Substitutions in a minibinder against nucleoside 2-deoxyribosyltransferase

The target was nucleoside 2-deoxyribosyltransferase from the Bacillus cereus group.

Target sequence: MAYENTGAKKIYLASPFFCEEEIERVAFMEKVLREQGFDVFSPREHQFDQYELFSKEWREVVYLNDMKHLMEADMVVAIYDGEGEGSDQGTIFEVGAGIVAGKFVIVFTEKHDGINLMLTDSCHAFLKGRQEALDYDWKNLPTNYWHGGVR

Starting binder: QKFTKKEKQVYLGIALIIEAFKEAGEEGKEAAIKFLSFFGITEEDFEEAAKKLEESETLEEFMTFLKENNIAKGLVEYSEEAAKANEEALKNQ

Here is the predicted structure of the unmutated complex.
């Protein structure tokens, strides 16, 4: 009878998901985190199709739902990468919100050698590339400072 | 001039929120203000911080301004307690 108390924690997974590249990347992280036993809220899985896309009502419902889950989460895991060479401003807001709300924030990137100085000095851990995300000790959450470039 | 870890987190978190909504227009700004007001940061403080961030040449200049003007002082103190409790909950479950 070995019920490990999974200690399953709620994670808010902050990521863009508006193209195939972004969807594939966030799906990777969803899988990594769920295999570790976390209760993951991923906004792409909780869409509000009953509202017209990009309407005022849609924006309000999406915002309220996302912020509710962010505030309930124990951690924010953020995918810094966007489409092409950019980063997603909605994800950056969610990182800032998580930090202000006192959440652990872990940032993942596979496309960038340099990261915004505001992130590198404020977040708990940085994971560069998929192997680091796979190898990270998600049970003990060691601090992992950014060692790449800063922009 | 030194900042504690919690001071950096709070001040840079505010900066990230400001940066994220610079290009979002009035609705984005309202969302940022609404979120920060939950943590006791007034609309006046937000607007003053946003102006200073735009005017600052370094993040250190921005953070110094927030510290000297006691912007988010209560949140810095609260954030340390909240982060410690959350960290312990993650480790103890």
């Amino acid at each position: 009878m070995a019920y490990e108390n999974t200690g399953a924690k709620k994670i808010y997974l902050a990521s863009p998901f508006f193209c195939e590249e972004e969807i594939e990347r966030v799906a990777f992280m969803e899988k990594v985190l769920r295999e570790q036993g976390f209760d993951v809220f991923s906004p792409r899985e909780h869409q509000f199709d009953q509202y017209e896309l990009f309407s005022k009502e849609w924006r309000e419902v999406v915002y309220l739902n996302d912020m509710k889950h962010l505030m309930e989460a124990d951690m924010v895991v953020a995918i810094y990468d966007g489409e092409g060479e950019g980063s997603d401003q909605g994800t950056i807001f969610e990182v800032g919100a998580g930090i202000v709300a006192g959440k652990f924030v872990i940032v993942f990137t596979e496309k960038h050698d340099g990261i915004n100085l505001m992130l590198t000095d404020s977040c708990h851990a940085f994971l560069k590339g998929r192997q680091e995300a796979l190898d990270y000790d998600w049970k003990n959450l060691p601090t992992n400072y950014w060692h790449g470039g800063v922009r | 001039q030194k900042f504690t870890k919690k001071e950096k987190q709070v001040y840079l978190g505010i900066a990230l929120i400001i940066e994220a909504f610079k290009e979002a227009g009035e609705e984005g700004k309202e969302a940022a203000i609404k979120f920060l007001s939950f943590f006791g940061i007034t609309e006046e403080d937000f607007e003053e911080a946003a102006k200073k961030l735009e005017e600052s040449e370094t993040l250190e200049e921005f953070m110094t301004f927030l510290k000297e003007n006691n912007i988010a002082k209560g949140l810095v103190e609260y954030s340390e307690e909240a982060a410690k409790a959350n960290e312990e909950a993650l480790k103890n479950q």

All structures and changes in binding described here were computed, not measured.

Trial 1. L12I with F39M ranked worse than the starting design, which remained the incumbent. Binder Ile12 met the target's Met118, Asp121 and Ser122 just as leucine had, but Met39 kept only Met71 and Val100, losing Ala101. Binder Ala15 also left target Met118. Both substitutions preserved hydrophobicity, so shape may have mattered, though neither could be blamed alone.

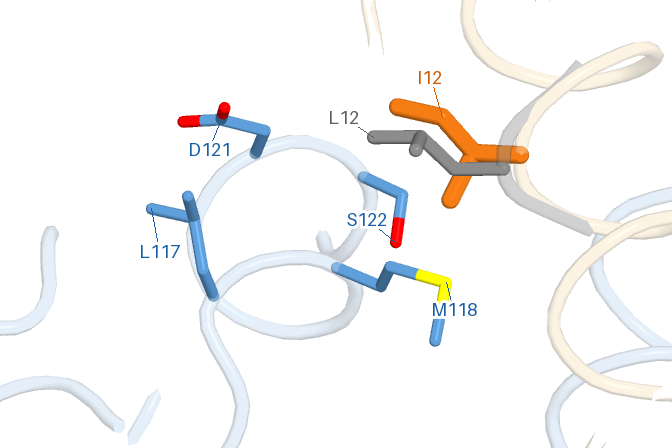
L12I beside target Leu117, Met118, Asp121 and Ser122, with the old side chain gray, the new one orange and target residues blue. Only one of the repeated predictions is pictured each time, with dashes for its possible hydrogen bonds; the description keeps to bonds found in a majority of the models.

Trial 2. Computed binding went down with I17V, F21D and F35Y, and they were dropped. Binder Val17 kept the target's Phe93 and Gly96, whereas Asp21 lost the contact with Phe93. Tyr35 reached Phe93 and hydrogen-bonded to the backbone of target Ala97, but gave up Val100. Added polarity may have suited this nonpolar surface poorly.

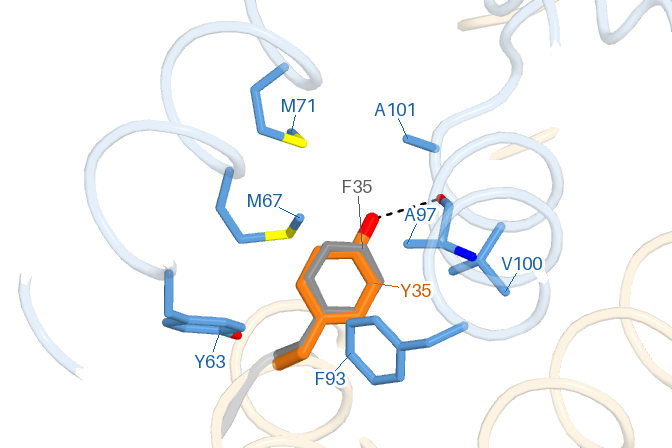
F35Y with target Tyr63, Met67, Met71, Phe93, Ala97, Val100 and Ala101.

Trial 3. I14L and A20I ranked far worse than the incumbent. In the binder's first helix, position 14 only grazed target Val100 in either form, and Ile20 met Ile92 and Phe93 as alanine had. Elsewhere, binder Leu36 lost target Val100 and Leu59 lost Leu117. The larger residue at position 20 may have crowded the interface, but the contacts did not explain so large a drop.

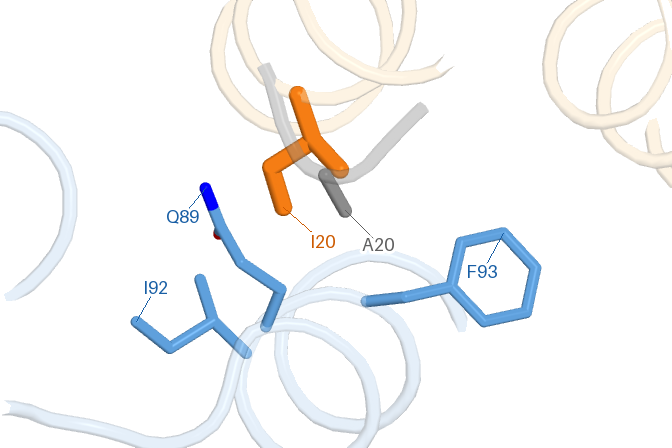
A20I with target Gln89, Ile92 and Phe93.

Trial 4. Q9R was expected to help and gave a new incumbent. In the binder's first helix, Arg9 retained glutamine's hydrogen bond to the backbone of target Ser122 and also lay against His124. Neighboring binder Lys8 gained a salt bridge to target Asp121. The longer side chain probably helped by reaching the adjoining loop while still donating the hydrogen bond.

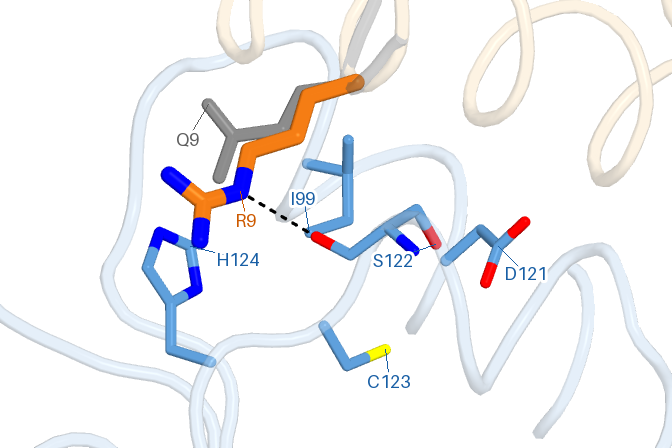
Q9R with target Ile99, Asp121, Ser122, Cys123 and His124.

Trial 5. The pair L12F and A20E ranked far worse and was discarded. Binder Leu12 had rested against the target's Asp121 and Ser122, and Ala20 against Ile92 and Phe93, but the variant could not be placed reliably, leaving its contacts unknown. A bulky ring at the first site or a charge against nonpolar residues at the second could have been responsible.

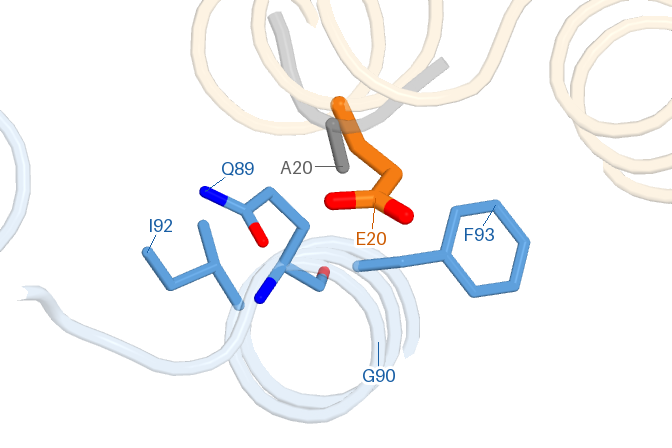
A20E with target Gln89, Gly90, Ile92 and Phe93.

Trial 6. A20M with F38I was expected to hurt, so the incumbent stayed. Binder Met20 kept the target's Ile92 and Phe93 and added Gln89, but binder Leu16 lost Ile92. In the second helix, Ile38 no longer reached target Met71 as phenylalanine had. Either that loss or crowding by methionine could have outweighed the added contact.

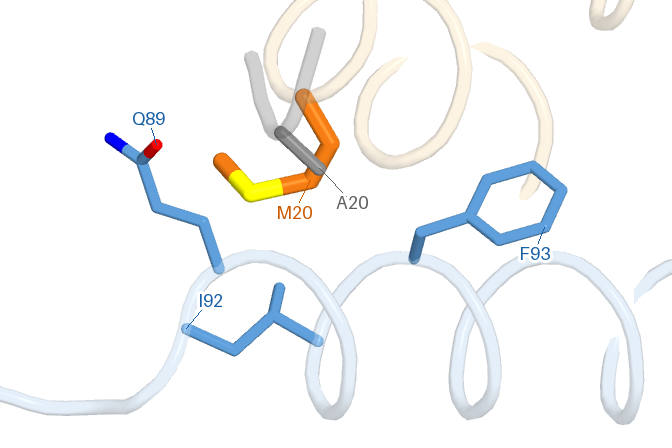
A20M with target Gln89, Ile92 and Phe93.

Trial 7. With A31R and K91L, computed binding went up sharply, and both were carried forward. In the binder's second helix, Arg31 stayed against target Tyr63 and replaced alanine's backbone hydrogen bond to that residue with a bond to the backbone of Arg59. Arginine plausibly suited the site by offering a long aliphatic stem and a polar tip. Leu91 also touched target Asn140, where lysine had made no lasting contact, so the credit could not be divided.

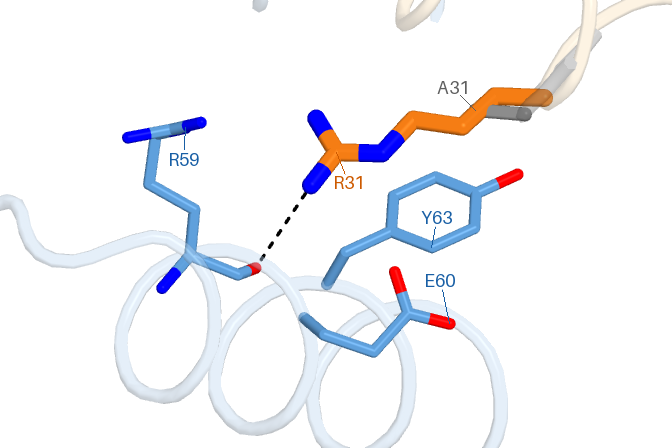
A31R with target Arg59, Glu60 and Tyr63.

Trial 8. R9I, E19R and A89V together ranked far worse and were not kept. Binder Ile9, whose side chain cannot donate a hydrogen bond, lost the bond to target Ser122 and the contact with His124, merely brushing Ile99, Asp121 and Ser122. Arg19 still met target Met118, and position 89 stayed marginal near target Lys9. Position 9 seemed the likeliest cause, although the charge reversal at 19 may have contributed.

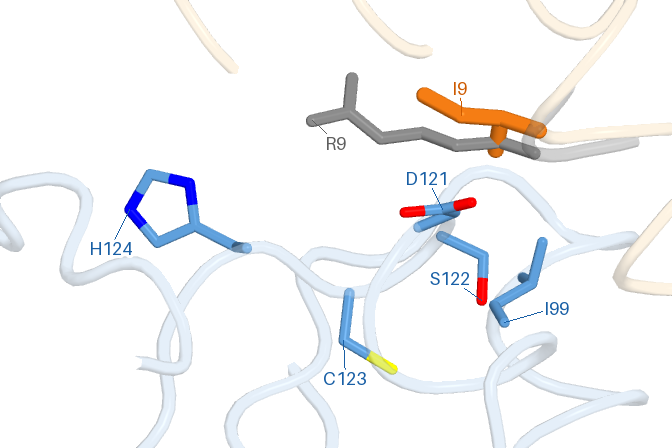
R9I with target Ile99, Asp121, Ser122, Cys123 and His124.

Trial 9. K2H and F21A ranked better and joined the incumbent. Neither binder position held a consistent contact before or after, since Phe21 had by then lost its early contact with target Phe93. The contacts offered no explanation for the gain.

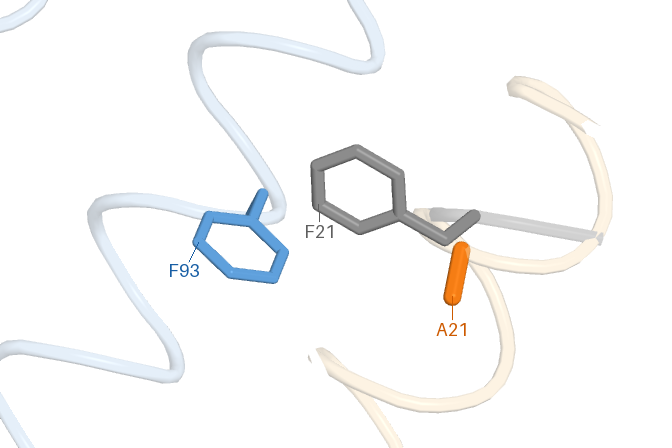
F21A with target Phe93.

Trial 10. Computed binding went up with E87N, E88T and A89F, which were all retained. None of these positions in the binder's sixth helix had been engaging the target in the incumbent. Asn87 and Thr88 remained free, but Phe89 settled against target Met67 and Met71, whose flexible nonpolar side chains suit an aromatic ring. Elsewhere, binder Lys5 and Arg9 gained hydrogen bonds to target Tyr145 and His124, respectively. The ring was a plausible contributor, though it was not tested alone.

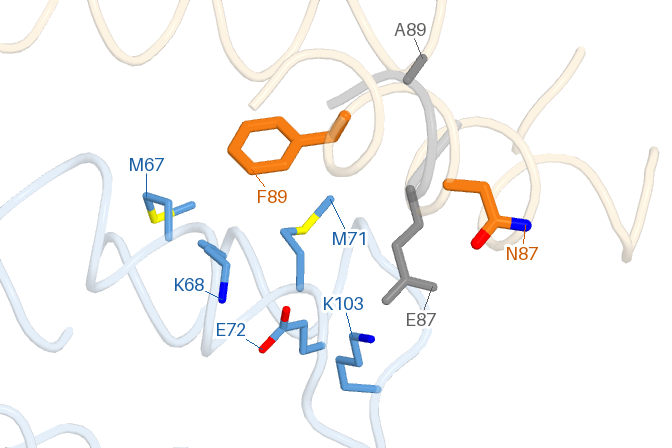
A89F and E87N with target Met67, Lys68, Met71, Glu72 and Lys103.

Trial 11. R31L plus Q93K was expected to hurt, leaving the incumbent in place. Binder Leu31 kept target Tyr63 but lost the hydrogen bond to Arg59 and a salt bridge that arginine had by then formed with Glu60. Binder Lys93 traded a glancing contact with target Leu64 for Phe104 and a hydrogen bond to the Leu141 backbone. The binder moved, and its Phe89 lost target Met67. Nonpolar contact alone seemed a poor replacement for arginine's polar tip.

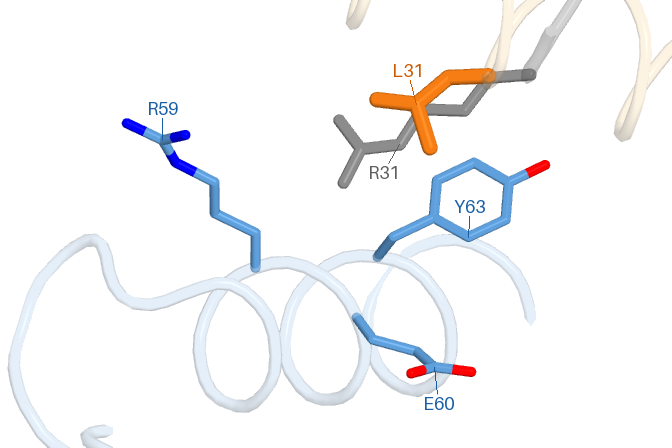
R31L with target Arg59, Glu60 and Tyr63.

Trial 12. L12E and E23D sent computed binding far down and were rejected. Binder Glu12 hydrogen-bonded to target Ser122 but gave up leucine's packing against Met118, Asp121 and Ser122, while Asp23 kept Gln89. The binder repositioned, its Lys5 and Arg9 losing target Tyr145 and His124, and its Arg31 approaching the like-charged target Arg59. A carboxylate was probably ill suited to a leucine site beside the acidic Asp121.

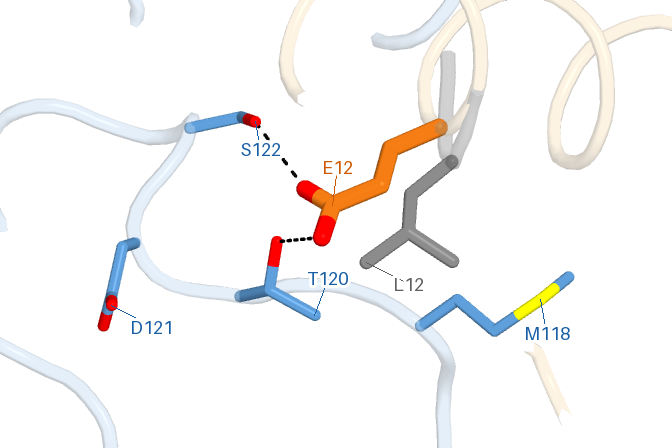
L12E with target Met118, Thr120, Asp121 and Ser122.

Trial 13. Combining L12V, A32F and F89V ranked far worse, and the incumbent stood. The shorter binder Val12 lost target Asp121, and Val89 lost Met67 and Met71, although Phe32 made fuller contact with Phe93 than alanine had. The binder again sat differently, without the hydrogen bond from its Arg9 to target Ser122. Both valines may have been too small for their sites.

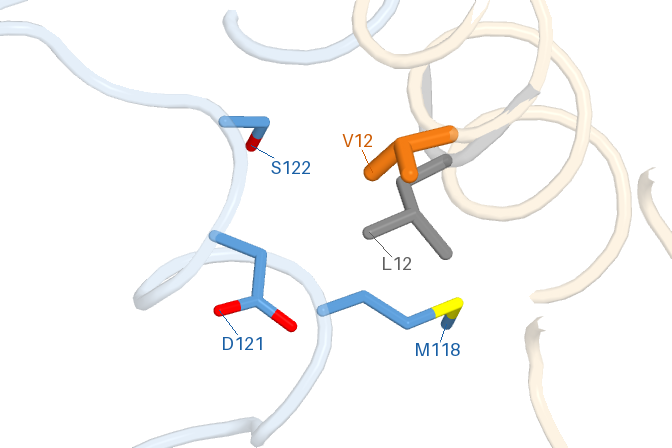
L12V with target Met118, Asp121 and Ser122.

Trial 14. A15P, R31Q and F39E were expected to hurt badly and were set aside. No dependable arrangement of the complex emerged. Binder Ala15 had touched target Met118, Arg31 had paired with Glu60, and Phe39 had covered Met71, Val100 and Ala101. Proline could have disrupted the first helix, glutamine could not form the salt bridge, and glutamate put charge at a nonpolar site.

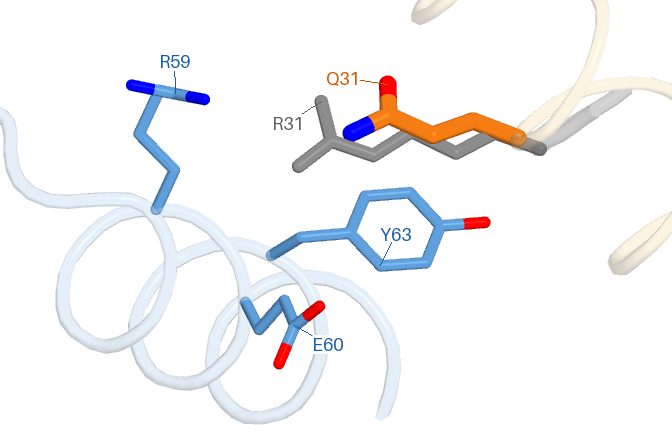
R31Q with target Arg59, Glu60 and Tyr63.

Trial 15. E23Q ranked about the same and was not adopted. Binder Gln23 lay against target Gln89 as glutamate had, suggesting that this contact did not depend on charge.

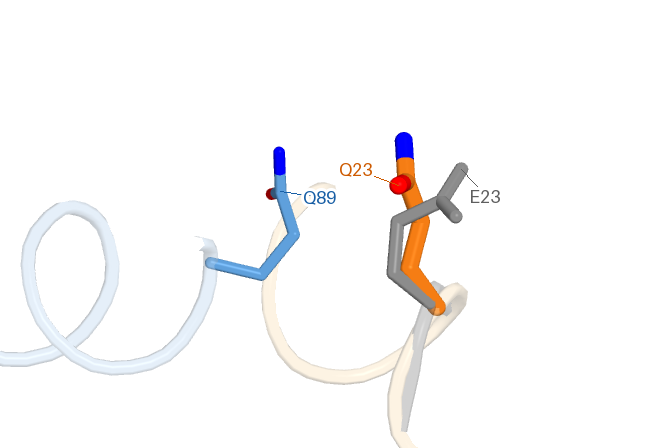
E23Q with target Gln89.

The best design was the incumbent from trial 10, carrying K2H, Q9R, F21A, A31R, E87N, E88T, A89F and K91L. It ranked far better than the start, and its interface was predicted with confidence.

Final binder: QHFTKKEKRVYLGIALIIEAAKEAGEEGKERAIKFLSFFGITEEDFEEAAKKLEESETLEEFMTFLKENNIAKGLVEYSEEAAKANNTFLLNQ

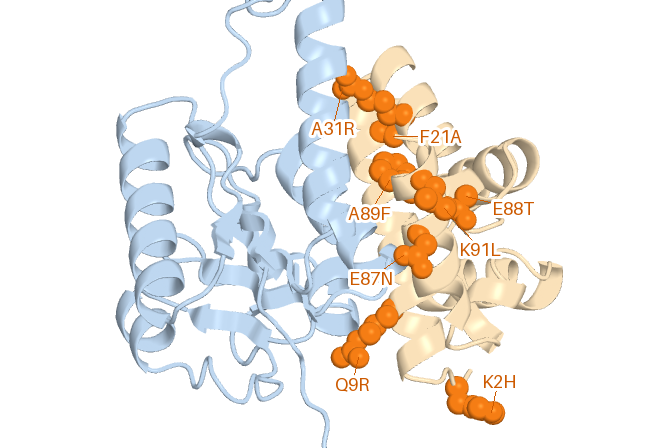
The whole final complex, with the target pale blue, the binder pale orange and side chains that differ from the start as orange spheres.

The predictions favored a nonpolar center with long polar side chains at its edges. In the binder's first helix, Leu12, Ala15, Leu16, Ile17 and Ala20 covered the target surface around Ile92, Phe93, Gly96 and Met118. Binder Phe35, Phe39 and Phe89 covered the patch formed by target Met67, Met71, Ala97, Val100 and Ala101. At the edges, arginine was favored at binder position 9, for target Ser122 and His124, and at 31, for target Arg59, Glu60 and Tyr63. Position 23 accepted glutamate or glutamine, and 21 needed no ring.

Designs ranked worse when they replaced Leu12, enlarged Ala20, removed either arginine's polar tip, exchanged the interface phenylalanines or put charge or proline in the center. Those substitutions all came in combinations, so the predictions argued against them without establishing the cost of each.